Client: What surface does this minibinder cover on its target, a HAD family phosphatase from Dehalobacter?

Target: MDGTLAATDDPIPAQVACKLRSLERQGIRIVFISGRTASYLAGLARGIGICQPLVAGENGGVIFEPLRKWEKKLEAIPHQIGEEMKQDLLKKFPDLWFQPNQTMLTAAPKDFSTVNLLYQAVQALEPVKRNKYKINRYDDCVEVMPKENSKGRALAVVKEILGIRSEEVIVFGNTIVDLPMKDETNDFLMIGDAAAAEGISSYPCIEEALGYLESNL

Starting binder: MTIIEFVRTLDPDSAAVALAFGFFGYYEEEAEDLTDEEMVALIEKNSPPHEQEALIKIFREYRAANQ

Computed backbone of the complex, before any changes:
Amino acid sequence: MDGTLAATDDPIPAQVACKLRSLERQGIRIVFISGRTASYLAGLARGIGICQPLVAGENGGVIFEPLRKWEKKLEAIPHQIGEEMKQDLLKKFPDLWFQPNQTMLTAAPKDFSTVNLLYQAVQALEPVKRNKYKINRYDDCVEVMPKENSKGRALAVVKEILGIRSEEVIVFGNTIVDLPMKDETNDFLMIGDAAAAEGISSYPCIEEALGYLESNL
Amino acid sequence: MTIIEFVRTLDPDSAAVALAFGFFGYYEEEAEDLTDEEMVALIEKNSPPHEQEALIKIFREYRAANQ
């Protein structure tokens, strides 16, 4: 009976990569779930030596298994609407970078001090107001996504694909945005110094959380 | 640790794979045929502004070490 390790956002130290490979060899499926593109996450997983990568990019909008050449998109902002929003934002913020997403819009300014102004501009976009898209604000970017998409929904789909239940899943999260995945696992572990929620184990870094996990296998 | 810091800890072959797949959005076999300029363009397309210069530097250092 295989466990599944779902990691949230952004990179894992190299010493952790060795531990992840070891867990995979023991039959634990390693799944990355992040706001980055599915291609980005698949490349990261393969680059650290995961043999059977399964990823959920764009905060769950794209579920991708590259070795099987299989992809599933959940909800998506229509392409034409996404391009309209990008052009409107570029009029006010000409230096924006847009992540090459399939289902959502991610915008990062060159100067992070402008993120709050960008957030306000995104909130004012007519397609955002009309479709009630979800907006996430970070220190370095703003995301616009379909309201039905979430990392938790993606994890639920991953569980169905793998034929596993909540007690067979361990999730490592590092932000409050990761908390909705708690409903899809019996073991949610918070990493870093983010505010701990009641009833959630917290560890200063992923190496310590993985050390705990390995000790209890 | 940032993804930039992570890539720097990899051996050259693993770093090449991570750069080819993770930052460029390609299957492994497609990435092997890309020119250096195509790889840089993919880094710029797929990386936020604060990561681009460091990733391009890592890529160029890798290519120089493997010539």

Consultant: It covers a helical face including target Y40, L44, R46 and G47, plus loops bearing target I12, P13, R36 and W97. All structures and binding effects here are inferred by computation, not observed.

Client: Hypothetically, would M1->W/G22->V/F23->Y/K45->V make the binder worse or better?

Consultant: Neither, by prediction. In the starting design, our baseline, binder M1 rests on target P13, F23 on target Y40, G22 skims the target helix, and the K45 backbone hydrogen-bonds to target W97. The variant has no reliable pose, so its contacts are unknown, and the baseline stays.

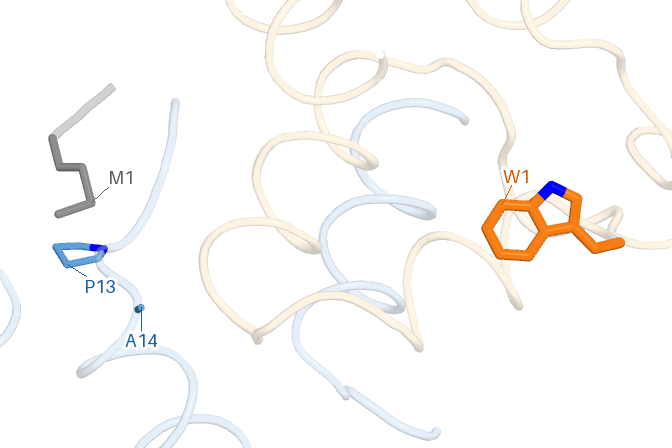
M1->W on the earlier pose near target P13 and A14, with the old side chain gray, the new orange and target residues blue. Dashes in these pictures mark polar contacts in a single prediction; the description keeps to bonds found in a majority of the models.

Client: Would N46->K make the binder better?

Consultant: Probably not; predicted binding is worse. Binder N46 only brushes target W97 and P100. A long, charged lysine may fit poorly there, though its placement is uncertain.

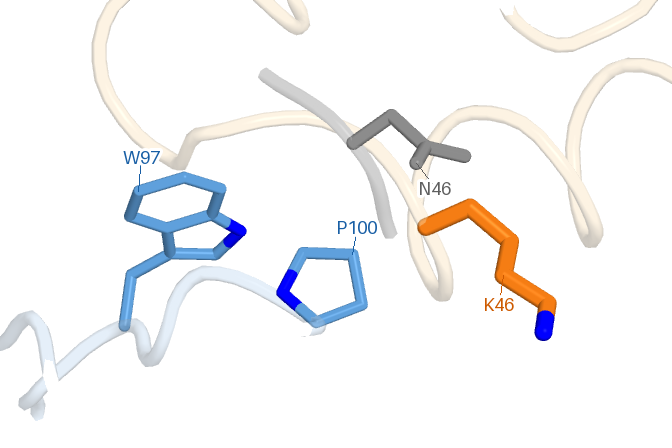
N46->K on the earlier pose, beside target W97 and P100.

Client: Is binding impaired by M1->I/Y27->W/E44->L/S47->G?

Consultant: Yes, impaired in the model. Binder M1 meets target P13, Y27 lies against target F64 and K69, and the binder backbone at E44 and S47 bonds to target W97. Glycine could loosen that backbone, but with no dependable pose and four mutations, none can be singled out.

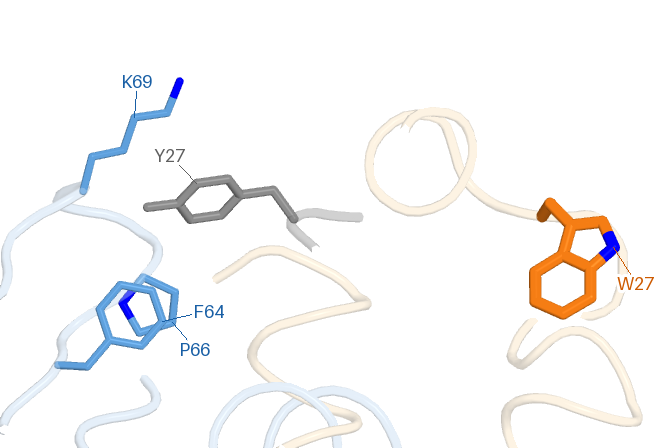
Y27->W on the earlier pose, near target F64, P66 and K69.

Client: Imagine a version differing from the baseline only by I3->A. How would its affinity compare?

Consultant: Predicted affinity is comparable. Binder I3 hardly reaches target Y40 and L44, so trimming it may cost little. The variant's pose is uncertain, and I3 stays.

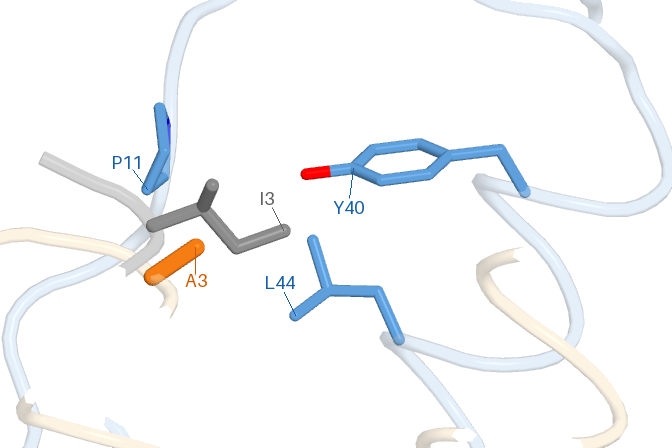
I3->A near target P11, Y40 and L44.

Client: Tell me plainly whether A18->Q/F21->V/K45->E/N46->T helps or harms binding.

Consultant: It helps greatly, by prediction, and becomes the baseline. The pose shifts. Where binder A18 grazes target G43 and G47, the longer Q18 lies against target P11 and I12. Binder position 21 moves from target G43 to G47, while E45 keeps the backbone bond to target W97 and T46 remains a light contact.

Elsewhere, binder R8 gains a hydrogen bond to the target G47 backbone, L19 meets target P11, and the binder G25 backbone bonds to target R46. The credit belongs to the mutations as a group.

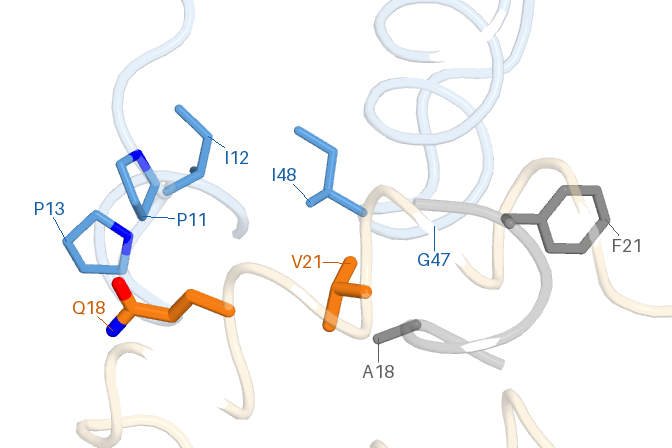
F21->V and A18->Q near target P11, I12 and G47, with the old binder laid onto the new pose.

Client: Hypothetically, would V21->F make binding worse or better?

Consultant: Better in the prediction, so it is carried forward. Binder V21 reaches only target G47, whereas phenylalanine spans target L44, G47 and I48. Glycine's missing side chain plausibly leaves a hollow where a ring can settle between hydrophobic neighbors.

Binder R8, D13 and Q18 also gain hydrogen bonds to the target backbone at R46, A14 and I12, respectively. In exchange, the binder loses Q18's packing against target I12, L19's against target P11, and E44's backbone bond to target W97.

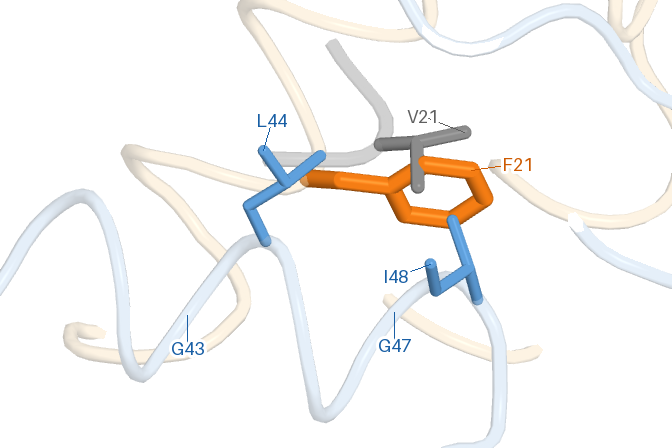
V21->F beside target G43, L44, G47 and I48.

Client: Would Q18->V make the binder better?

Consultant: Probably not; modelled binding is far worse. Binder Q18 sits against target P11 and L44 and hydrogen-bonds to the target I12 backbone. Valine's side chain cannot make that bond, a likely cost, although no clear pose emerges.

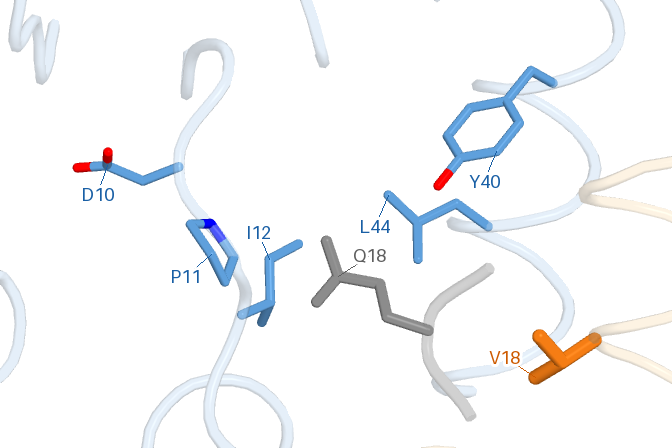
Q18->V on the earlier pose, near target P11, I12 and L44.

Client: Is binding impaired by E51->K?

Consultant: Yes, severely, according to the prediction. Binder E51 forms a salt bridge with target R36. The variant cannot be placed reliably, but reversing the charge presumably turns attraction into repulsion.

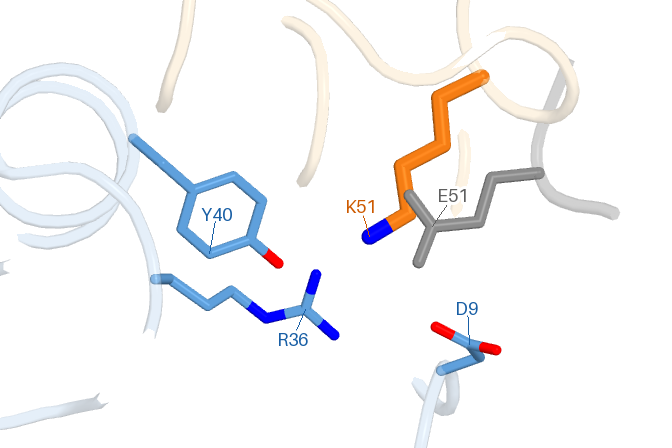
E51->K near target D9, R36 and Y40.

Client: Imagine the baseline with only D13->S/G22->E/Y26->W/T46->N changed. How would affinity compare?

Consultant: Expected affinity is much lower, with no trustworthy pose. In the baseline binder, D13 bonds to the target A14 backbone, G22 faces the target helix, Y26 leans on target S39, and T46 brushes target W97 and P100. A lost bond or added bulk could be responsible; this variant cannot separate them.

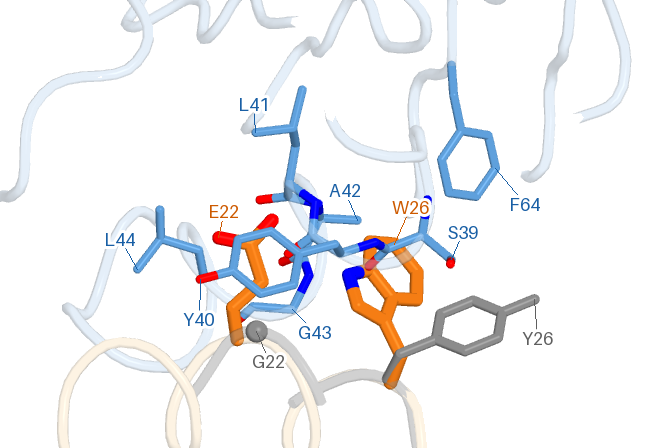
Y26->W and G22->E on the earlier pose, near target S39, Y40, G43 and F64.

Client: Tell me plainly whether P48->L helps or harms.

Consultant: It harms predicted binding greatly. Both proline and leucine contact target W97, so the contacts don't explain it. Proline's rigidity may hold this binder loop in a useful shape.

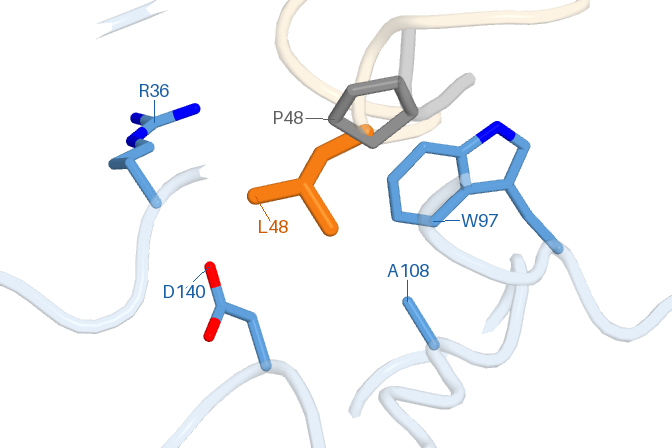
P48->L near target R36, W97, A108 and D140.

Client: Hypothetically, would I4->L/R8->K/E45->K/E51->Y make binding worse or better?

Consultant: Far worse, as computed, and the pose is unresolved. On the baseline binder, I4 grazes target G47, R8 bonds to the target backbone at R46 and G47, and E45's backbone bonds to target W97. Neutral tyrosine cannot keep E51's salt bridge to target R36, which fits the E51->K result, though the other mutations may contribute.

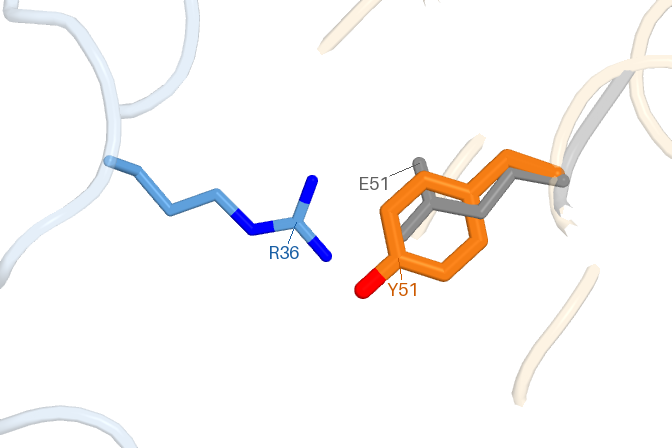
E51->Y on the earlier pose, beside target R36.

Client: Would G22->E alone make the binder better?

Consultant: Probably not; it looks far worse in the model, with no settled pose. Binder G22 lightly touches target S39, Y40, G43 and L44, and glutamate may force a charge into that close approach. Size alone is a less certain explanation, since the variant containing G22->V is roughly level with the starting design.

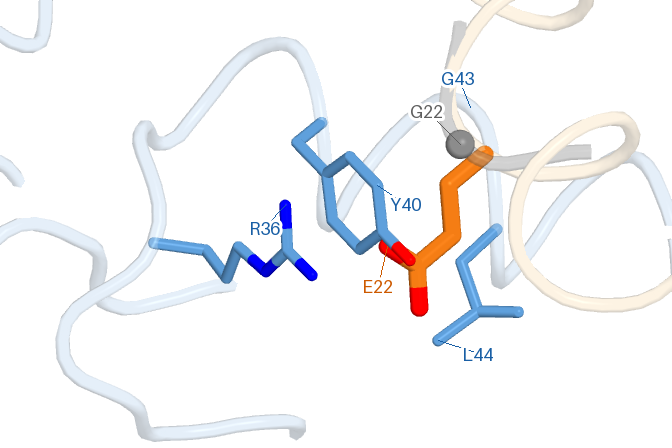
G22->E on the earlier pose, near target R36, Y40, G43 and L44.

Client: Is binding impaired by R8->N/T46->L/S47->F/P48->Y?

Consultant: Yes, the predicted loss is large. Asparagine may be too short for binder R8's bonds to the target backbone. Around target W97, bulkier residues replace binder T46, a glancing contact, S47, a backbone bond partner, and P48, a packing partner. Losing proline echoes P48->L, but the new contacts are unknown and no mutation is isolated.

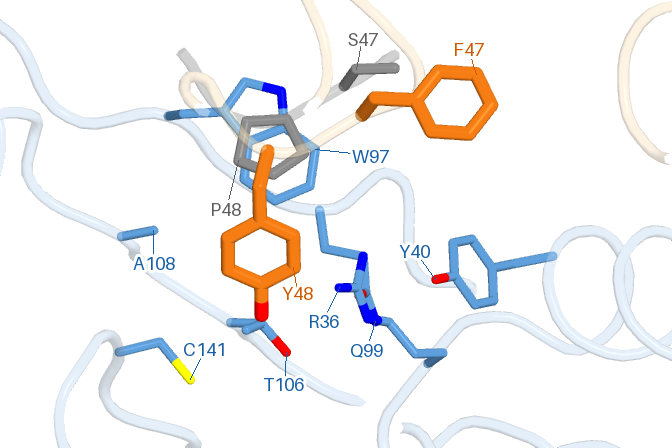
P48->Y and S47->F near target R36, Y40, W97 and Q99.

Client: Imagine a version differing only by Q18->T. How would its affinity compare?

Consultant: Computed affinity is much lower than the baseline's. Threonine can hydrogen-bond, but is probably too short to reach the target I12 backbone as binder Q18 does. No firm pose confirms this. Like valine, it also branches next to the backbone, which helices tend to disfavor.

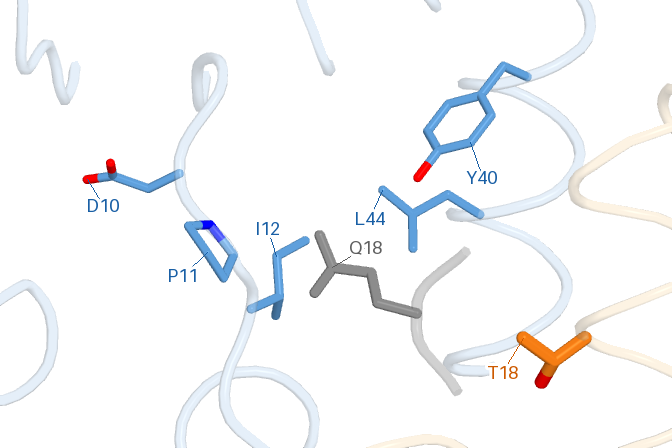
Q18->T on the earlier pose, near target P11, I12 and L44.

Client: Tell me plainly whether F21->L helps or harms.

Consultant: It harms modelled binding. Leucine keeps the contact with target G47 but loses target L44 and I48. Binder Q18 regains packing against target I12, and E44 its backbone bond to target W97, apparently without making up the difference. As with valine, being hydrophobic seems insufficient without the ring's breadth.

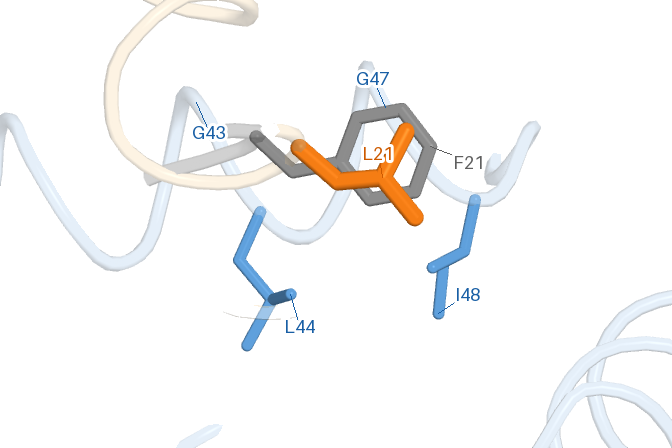
F21->L beside target G43, L44, G47 and I48.

Client: Hypothetically, would F23->M make binding worse or better?

Consultant: Better, by prediction, and it joins the baseline. In this pose, either side chain only grazes target Y40, so direct contacts don't explain the gain. Binder E44 recovers its backbone bond to target W97, perhaps because flexible methionine lets the binder settle differently.

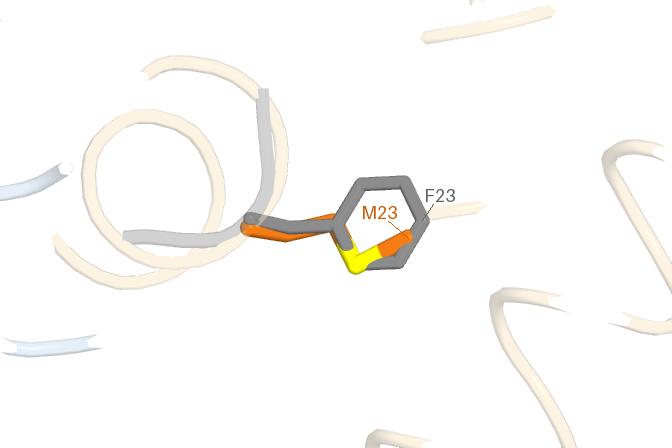
F23->M, with no target residue close enough to be drawn.

Client: Which design comes out best overall?

Consultant: The one carrying A18->Q/F23->M/K45->E/N46->T relative to the start. Its predicted binding is far better, and its interface is modelled with confidence.

Final binder: MTIIEFVRTLDPDSAAVQLAFGMFGYYEEEAEDLTDEEMVALIEETSPPHEQEALIKIFREYRAANQ

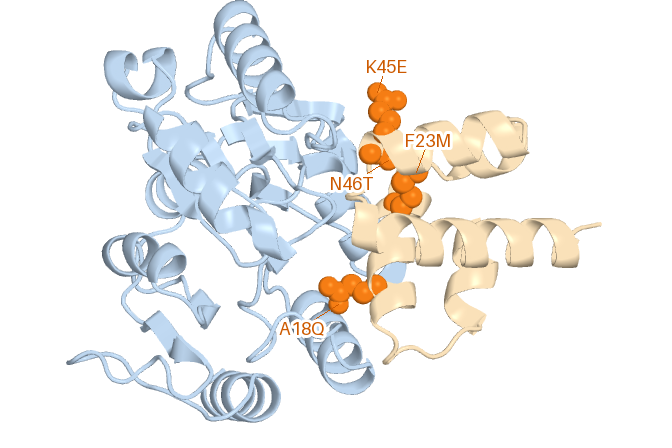
The final complex, with the target pale blue, the binder pale orange and side chains differing from the start as orange spheres.

Client: What does this target want from a binder?

Consultant: The predictions favor a broad aromatic ring at binder position 21, covering target L44, G47 and I48. They favor polar side chains that reach the target backbone, most clearly binder Q18 to target I12. Binder R8 and D13 make similar bonds, though neither is varied alone.

They also favor an acidic residue at binder position 51, facing target R36, and proline at 48, with the neighboring binder backbone bonding to target W97. Methionine is preferred to phenylalanine at 23, for unclear reasons. Further modelled contacts include binder E28's salt bridge to target R46, Y26 against target S39, T46 against target P100, and H50 against target F112.

The binder changes they disfavor are short branched residues at 18, smaller aliphatic ones at 21, glutamate at 22, leucine at 48, a positive charge at 51 and, at least in the starting design, lysine at 46.